# Fitting a nanobody to an armadillo repeat protein

A phenylalanine offers its flat, oily ring from a helix of our target, Armadillo repeat-containing protein 8 from Symbiodiniaceae (possibly just one domain of it). The binder is a 112-residue nanobody. Every structure here, and every verdict on binding, comes from computation rather than measurement.

Target: MLSLHSENSRVQAFGCALLQSCACNSPEMRIRIGEMGGVEAIVQAMQQDLKAANVQAFGASALQSLAMQNQDNVRRCHKLKVVDLVADAMEAHPYSLKLREFGEMLTNTIEG

Starting binder: EVQLVESGGGLVQAGGSLRLSCVASGITDDYFFGAWYRQPPGNERDWVATIMDGNIAYADSVKGRFTVSRDNAKNTLYLQMNSLEPEDTATYYCWDFLNRIWGQGTLVTVSS

Predicted structure:
Amino acid sequence: MLSLHSENSRVQAFGCALLQSCACNSPEMRIRIGEMGGVEAIVQAMQQDLKAANVQAFGASALQSLAMQNQDNVRRCHKLKVVDLVADAMEAHPYSLKLREFGEMLTNTIEG
Amino acid sequence: EVQLVESGGGLVQAGGSLRLSCVASGITDDYFFGAWYRQPPGNERDWVATIMDGNIAYADSVKGRFTVSRDNAKNTLYLQMNSLEPEDTATYYCWDFLNRIWGQGTLVTVSS
């Protein structure tokens, strides 16, 4: 039971990190990932694995990279209620300082 | 304070091999989760490879020639580069996903 969740969360965190890797230096890739459903996929991974602090932290960081200077991805985050999702994630993991940092950065990017 | 130091760069002839290292210091709680990027002269940083908990992905341009690996005990990320081509000439950087920091880079020059 424990190893099953651990392996799934590691795959989901890897997927988020990979999307961030593609997006962080490429505005074109932010557009393309958004059009292919990447924002929705990250949100789904975070919703499915709330107990995995690494999925929440990498998911928040990836969403922030996708929303940077990209209003379509900001609108996708609003539609999916990402601010509420990340607030729930931070409440679930009060000792994860990286999740708090990335969650606050993401919230600022979406709402600023 | 987390710091990343890349090493192993240098001048090599086409067809040759190099092994890059990225040593992470100041990691307190979690695994070093990292990626390799490269910046060709006069260009943007390009993603090369990502490794996270045994999951690995490569850019198409380096598949089959480059291998990323990790030594958890030493907090060190490696990039083995084989069959080098002049187009691989770049400054190679490692990236830490959790701390969102870069190393200072190591220059690889591939001559024909």
């Amino acid at each position: 039971m424990l190893s099953l969740h651990s392996e799934n969360s590691r795959v989901q965190a890897f997927g988020c990190a990979l999307l961030q890797s593609c997006a962080c230096n490429s505005p074109e890739m932010r557009i393309r990932i958004g059009e292919m459903g990447g924002v929705e996929a990250i949100v789904q991974a975070m919703q499915q694995d709330l107990k995995a602090a690494n999925v929440q932290a990498f998911g928040a960081s990836a969403l922030q990279s996708l929303a940077m200077q990209n209003q379509d991805n900001v609108r996708r985050c609003h539609k999916l209620k990402v601010v509420d999702l990340v607030a729930d994630a931070m409440e679930a993991h009060p000792y994860s300082l990286k999740l708090r940092e990335f969650g606050e950065m993401l919230t600022n990017t979406i709402e600023g | 304070e987390v710091q990343l130091v890349e090493s192993g760069g240098g001048l090599v002839q086409a067809g040759g091999s190099l092994r890059l290292s990225c040593v992470a210091s100041g990691i307190t709680d979690d695994y070093f989760f990292g990626a390799w990027y490269r910046q060709p002269p006069g260009n943007e940083r390009d993603w090369v490879a990502t490794i996270m908990d045994g999951n690995i992905a490569y850019a198409d341009s380096v598949k089959g020639r480059f291998t990323v690996s990790r030594d958890n005990a030493k907090n060190t990320l490696y990039l083995q580069m084989n069959s080098l081509e002049p187009e691989d000439t770049a400054t190679y950087y490692c990236w830490d996903f959790l701390n969102r920091i870069w190393g200072q880079g190591t220059l690889v020059t591939v001559s024909s």

Numbering runs sequentially along each chain, not by an antibody scheme. Each round edits the baseline, the best binder so far.

## Round 1: position 98

Would you expect leucine 98 to glutamine, in the binder's CDR3 loop, to bind better or worse?

Prediction: Worse. Leu98 rests against target Phe58, whereas the glutamine variant has no reliable modelled position on the target. A polar amide probably suits that ring less well than hydrocarbon does.

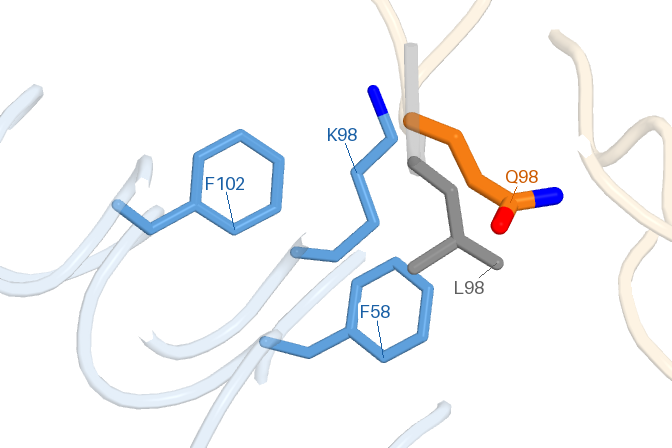
Leucine 98 (gray) to glutamine (orange), with target Phe58, Lys98 and Phe102 (blue). Each close-up shows one of several predicted models, with close polar atoms joined by dashes; the discussion ignores those that don't recur across predictions.

## Round 2: position 52

Does methionine 52 to histidine, in CDR2, raise binding?

Prediction: It lowers it. Met52 lies against target Ala13, Phe14 and Phe58. With histidine, no convincing complex emerges, perhaps because a rigid, polar ring fits this greasy patch poorly.

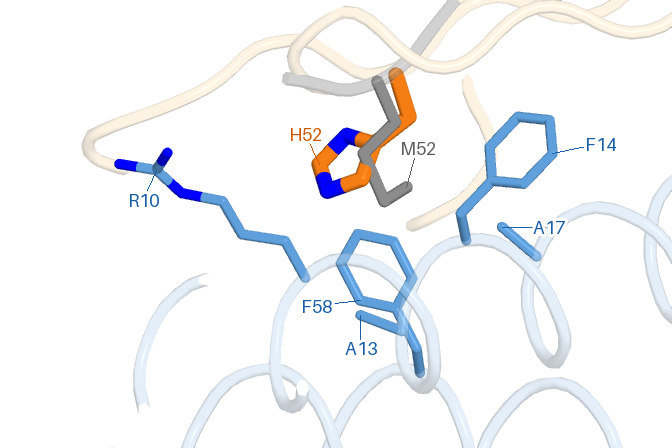
Methionine 52 to histidine, with target Ala13, Phe14 and Phe58.

## Round 3: position 33

How does phenylalanine 33 to alanine, in CDR1, affect the bound state?

Prediction: It is greatly stabilised. Both side chains touch target Phe58, and binder Arg100 loses a hydrogen bond to target Ser65, so the contacts alone don't explain the gain. The large ring may crowd the interface. Ala33 joins the baseline.

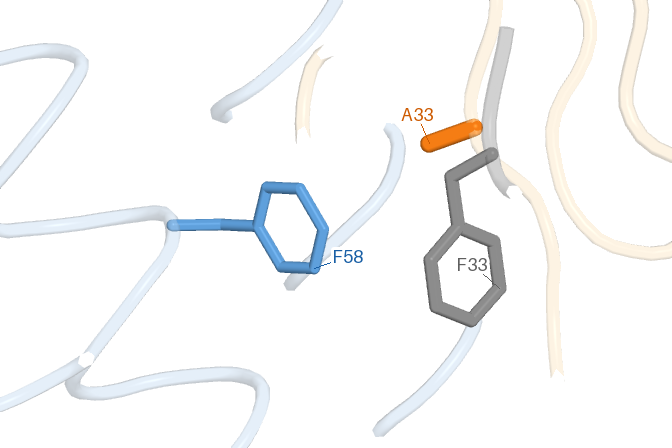
Phenylalanine 33 to alanine, beside target Phe58.

## Round 4: position 31

Is a variant with tyrosine 31 to valine, in CDR1, a better or worse binder?

Prediction: Neither; it is about the same. Valine gives up the tyrosine's contact with target Phe58, and binder Thr50 slips off target Phe14. Both contacts seem dispensable here. The baseline keeps Tyr31.

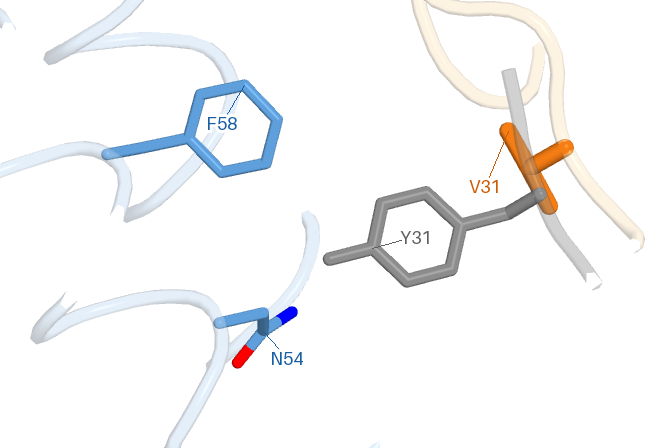
Tyrosine 31 to valine, with target Asn54 and Phe58.

## Round 5: positions 31 and 50

Does binding rise when tyrosine 31 to valine is paired with threonine 50 to leucine, in CDR2?

Prediction: No, it falls sharply. Val31 again makes no lasting contact. Leu50 touches target Phe14, Ala17 and Leu18 but cannot make the threonine's hydrogen bond to target Ser21, and binder Arg100 loses its bond to target Gln64. Since Val31 alone is neutral, the likely cause is leucine's extra bulk or missing hydroxyl.

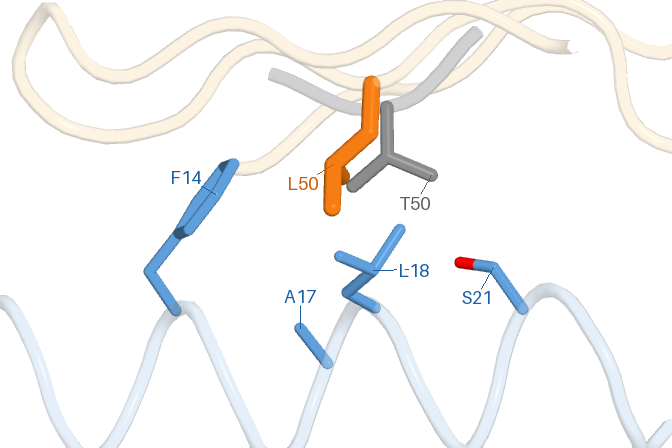
Threonine 50 to leucine, with target Phe14, Ala17, Leu18 and Ser21.

## Round 6: positions 53 and 56

What do aspartate 53 to leucine and isoleucine 56 to tyrosine, both in CDR2, do to the bound state?

Prediction: They strongly destabilise it. Position 53 goes from grazing target Arg10 to grazing target Asn54, while position 56 only brushes target Phe14 either way. Binder Arg100 even regains its bond to target Ser65. Losing a negative charge near the arginine may matter, but neither edit is tested alone.

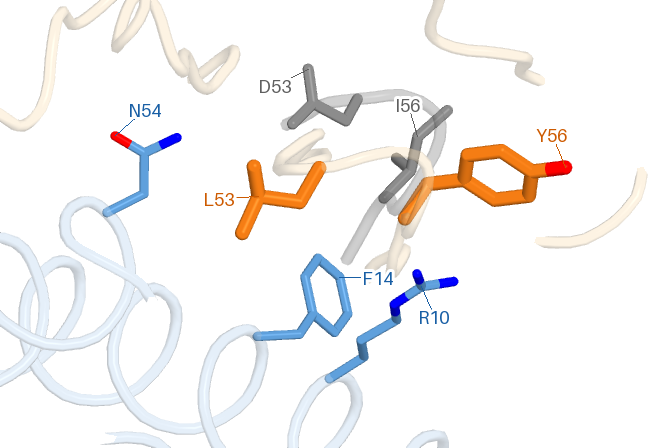
Aspartate 53 to leucine and isoleucine 56 to tyrosine, with target Arg10, Phe14 and Asn54.

## Round 7: position 57

If you ordered the variant with alanine 57 to leucine, in CDR2, should you expect tighter or weaker binding?

Prediction: Much weaker. Ala57 sits against target Leu18, and the leucine variant cannot be placed with confidence. There may be room for little more than a methyl group.

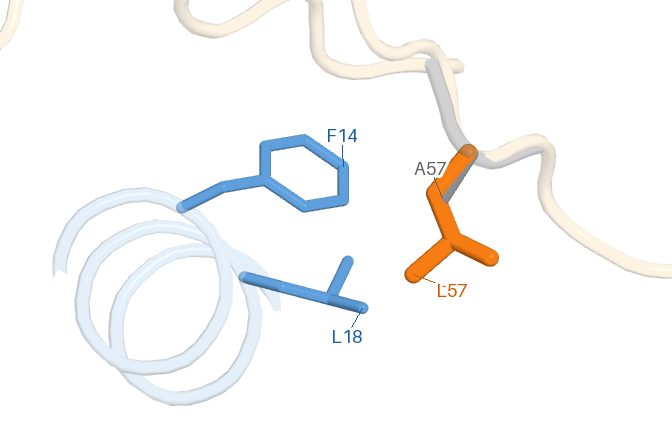
Alanine 57 to leucine, laid onto the earlier design's pose, with target Phe14 and Leu18.

## Round 8: positions 32 and 55

Do phenylalanine 32 to tyrosine, in CDR1, and asparagine 55 to tyrosine, in CDR2, raise binding?

Prediction: They do. Position 32 has no stable target contact before or after. Asn55 touches just target Phe14, whereas Tyr55 also covers target Arg10 and Val11 and hydrogen-bonds to target Glu7. Binder Asp53 gains a salt bridge to target Arg10, and binder Tyr31 reaches target Leu2. The broad ring at 55 plausibly helps, though the credit belongs to the pair. Both edits enter the baseline.

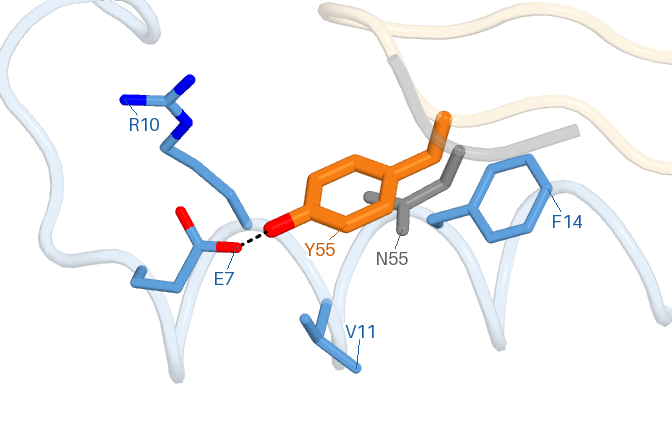
Asparagine 55 to tyrosine, with target Glu7, Arg10, Val11 and Phe14.

## Round 9: position 52

How would you describe the effect of methionine 52 to leucine on the bound state?

Prediction: It is essentially unaltered. Leucine, similarly sized and nonpolar, keeps the contacts with target Ala13, Phe14 and Phe58, although binder Tyr31 leaves target Leu2. The sulfur appears unnecessary. Met52 stays.

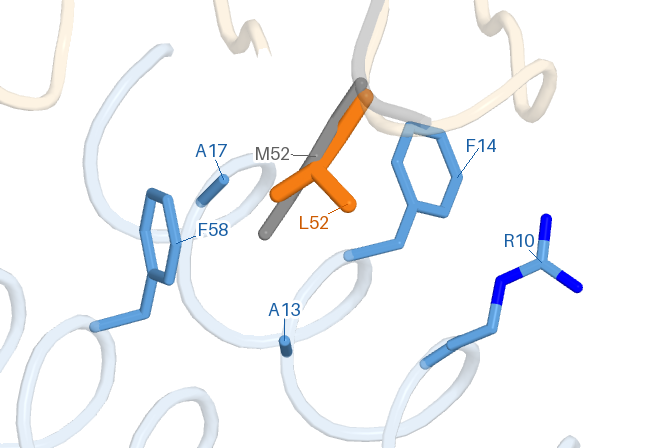
Methionine 52 to leucine, with target Ala13, Phe14 and Phe58.

## Round 10: position 97

Does phenylalanine 97 to tyrosine, in CDR3, make a better or worse binder?

Prediction: Far worse. Phe97 nestles among target Ala17, Gln20, Ser21 and Phe58. Tyrosine loses the Gln20 contact and hydrogen-bonds to Ser21, while binder Thr50 loses its own bond to that serine and binder Arg45 leaves target Asn25. The added hydroxyl may crowd the site and displace an existing partner.

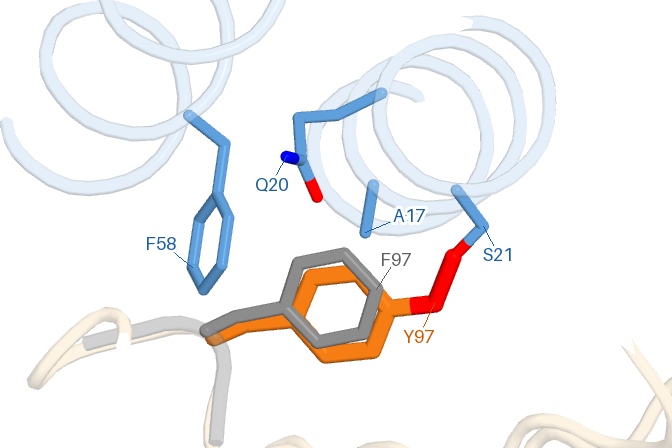
Phenylalanine 97 to tyrosine, with target Ala17, Gln20, Ser21 and Phe58.

## Round 11: positions 33 and 55

Is binding raised by alanine 33 to tyrosine together with tyrosine 55 to isoleucine?

Prediction: No, it is greatly lowered. Tyr33 still touches target Phe58, but binder Tyr31 no longer does. Ile55 keeps target Arg10, Val11 and Phe14 while losing the bond to target Glu7. Renewed crowding at 33 would fit round 3, but either edit could contribute.

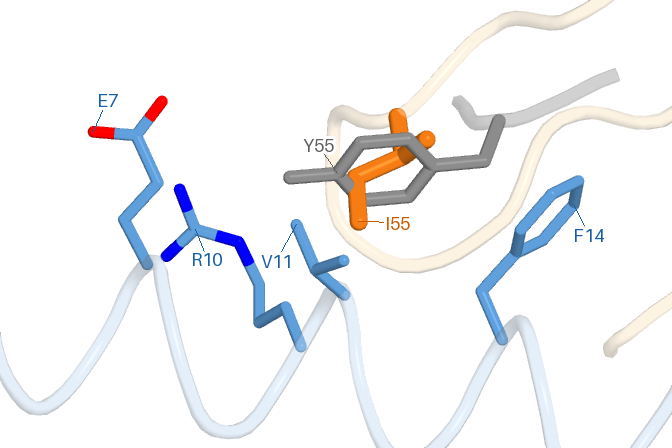
Tyrosine 55 to isoleucine, with target Glu7, Arg10, Val11 and Phe14.

## Round 12: positions 56 and 99

How does the bound state respond to isoleucine 56 to leucine plus asparagine 99 to phenylalanine, in CDR3?

Prediction: It is destabilised. Position 56 still only skims target Phe14. Asn99 hydrogen-bonds to target Lys98, whereas phenylalanine can merely lean on it. That lost bond is a reasonable suspect, though other contacts shift and the edits are not separated.

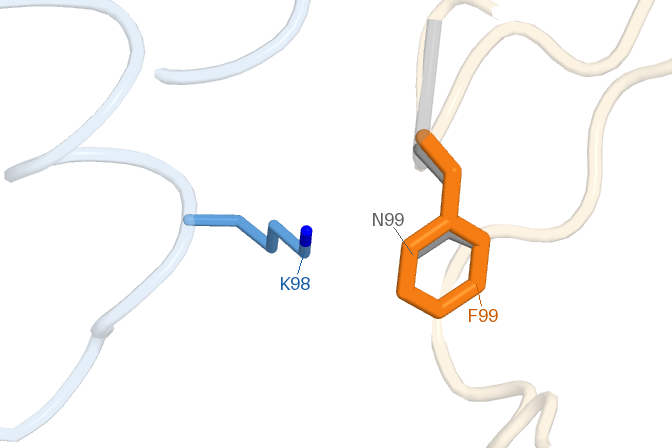
Asparagine 99 to phenylalanine, beside target Lys98.

## Round 13: position 98

Would a variant with leucine 98 to arginine bind better or worse than the baseline?

Prediction: Much worse. In this baseline, binder Leu98 presses on target Phe58 and Lys98, and its backbone hydrogen-bonds to that lysine. Arginine only grazes them and target Phe102. Like glutamine, it puts a polar group where hydrocarbon seems preferred, and the lysine may also repel it.

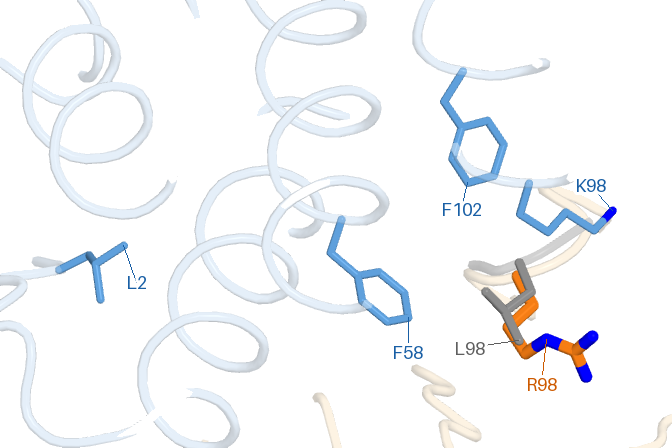
Leucine 98 to arginine, with target Phe58, Lys98 and Phe102.

## Round 14: positions 29 and 57

Do aspartate 29 to serine, in CDR1, and alanine 57 to proline increase binding?

Prediction: No, they reduce it steeply. Serine gives up the aspartate's faint contact with target Lys98. Ala57 now touches target Phe14 and Leu18, but proline keeps only Phe14. In the framework, binder Tyr37 moves its hydrogen bond from the backbone of target Ser21 to the side chain. Proline may distort the local fit, though the lost charge could matter too.

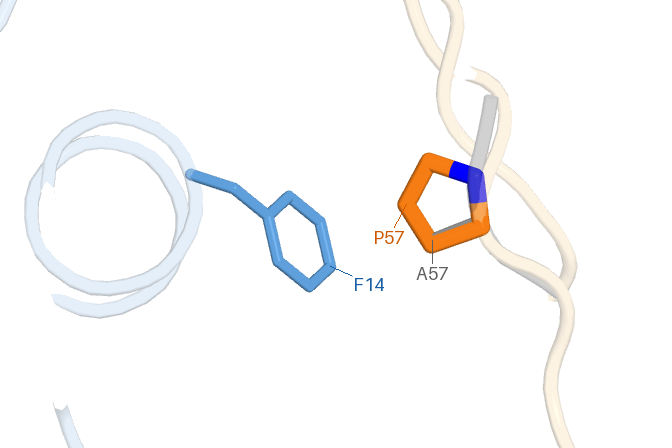
Alanine 57 to proline beside target Phe14, with the old binder laid onto the new pose.

## Round 15: position 97

What is the impact of phenylalanine 97 to valine on the bound state?

Prediction: It is stabilised. Valine keeps target Ala17, Gln20 and Phe58 and withdraws from target Ser21. Binder Thr50 gains contact with target Leu18, and binder Arg45 forms a hydrogen bond with target Asn25 involving the backbone. Alongside round 10, this suggests a tight space where a smaller side chain lets its neighbours settle. Val97 is carried forward.

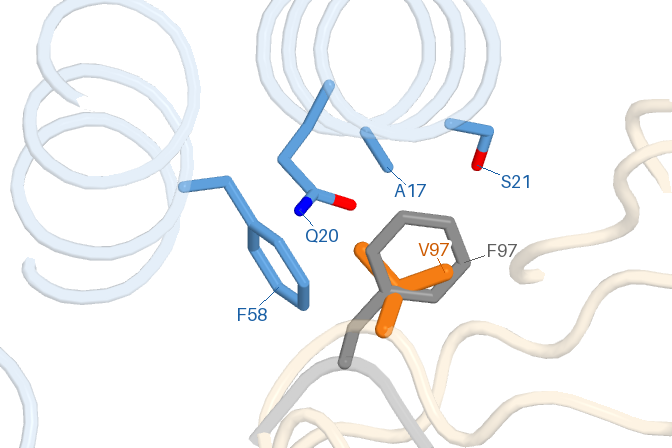
Phenylalanine 97 to valine, with target Ala17, Gln20, Ser21 and Phe58.

## Round 16: position 55

Should tyrosine 55 to phenylalanine bind better or worse?

Prediction: About the same. Both rings cover target Arg10, Val11 and Phe14. The bond to target Glu7 is already absent in this baseline, so the hydroxyl seems to add little. Tyr55 remains.

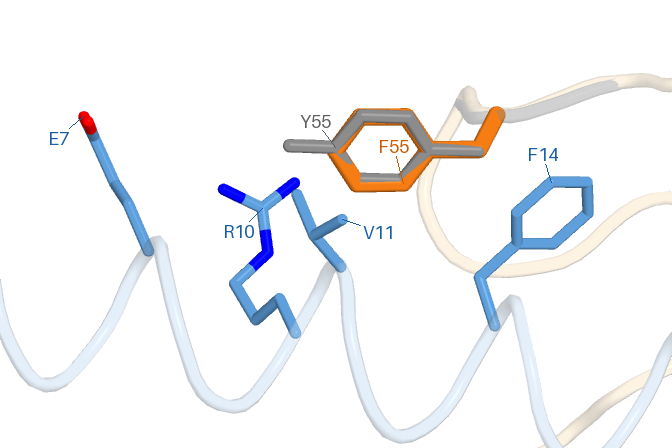
Tyrosine 55 to phenylalanine, with target Glu7, Arg10, Val11 and Phe14.

## Round 17: position 52

Does methionine 52 to valine strengthen binding?

Prediction: It weakens it greatly. Valine retains target Phe14 and Phe58 but loses target Ala13. Given the histidine and leucine results, this spot appears to need both nonpolar character and reach.

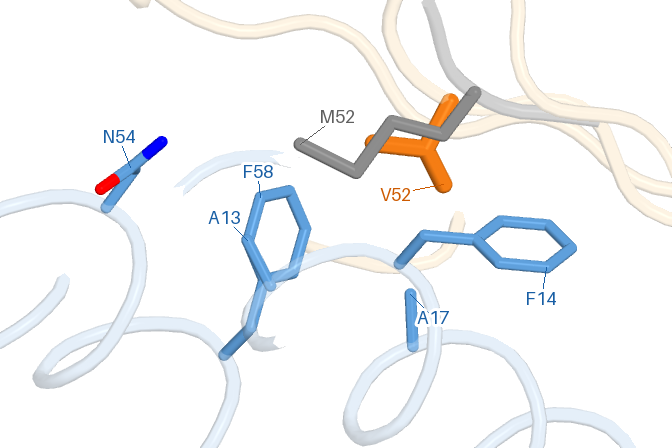
Methionine 52 to valine, with target Ala13, Phe14 and Phe58.

## What the target wants

The best design is the one from round 15, carrying Tyr32, Ala33, Tyr55 and Val97. It is predicted to bind far better than the starting nanobody, with a confidently modelled interface.

Final binder: EVQLVESGGGLVQAGGSLRLSCVASGITDDYYAGAWYRQPPGNERDWVATIMDGYIAYADSVKGRFTVSRDNAKNTLYLQMNSLEPEDTATYYCWDVLNRIWGQGTLVTVSS

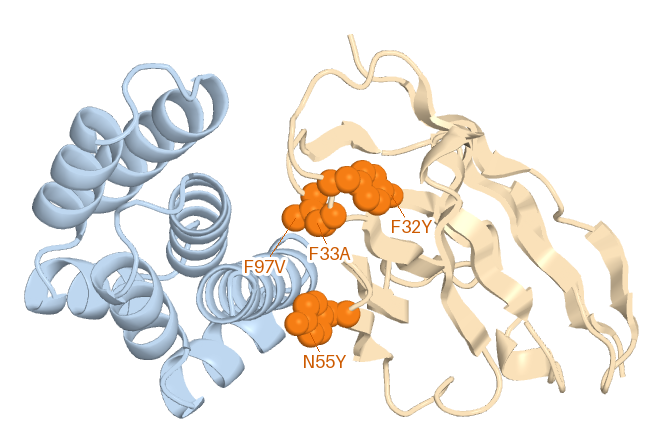
The final complex, with the target pale blue, the binder pale orange and the side chains that differ from the start as orange spheres.

The predictions favor closely fitted nonpolar side chains around target Phe14 and Phe58. On the binder, that means alanine at 33 and 57, valine at 97, methionine or leucine at 52, and leucine at 98. Tyrosine and phenylalanine serve equally at 55, across target Arg10, Val11 and Phe14.

The favored design also keeps its polar partners. Binder Tyr37 and Thr50 hydrogen-bond to target Ser21, binder Trp95 to target Gln20, binder Asn99 to target Lys98, and binder Arg100 to target Ser61, Gln64 and Ser65. Binder Trp47 adds packing against target Leu18, Ser21 and Cys22. Of these positions, only 50 and 99 are edited, each within a pair.

The predictions argue against aromatic rings at 33 and 97, leucine at 57 and probably at 50, polar side chains at 52 and 98, and a side chain as short as valine at 52.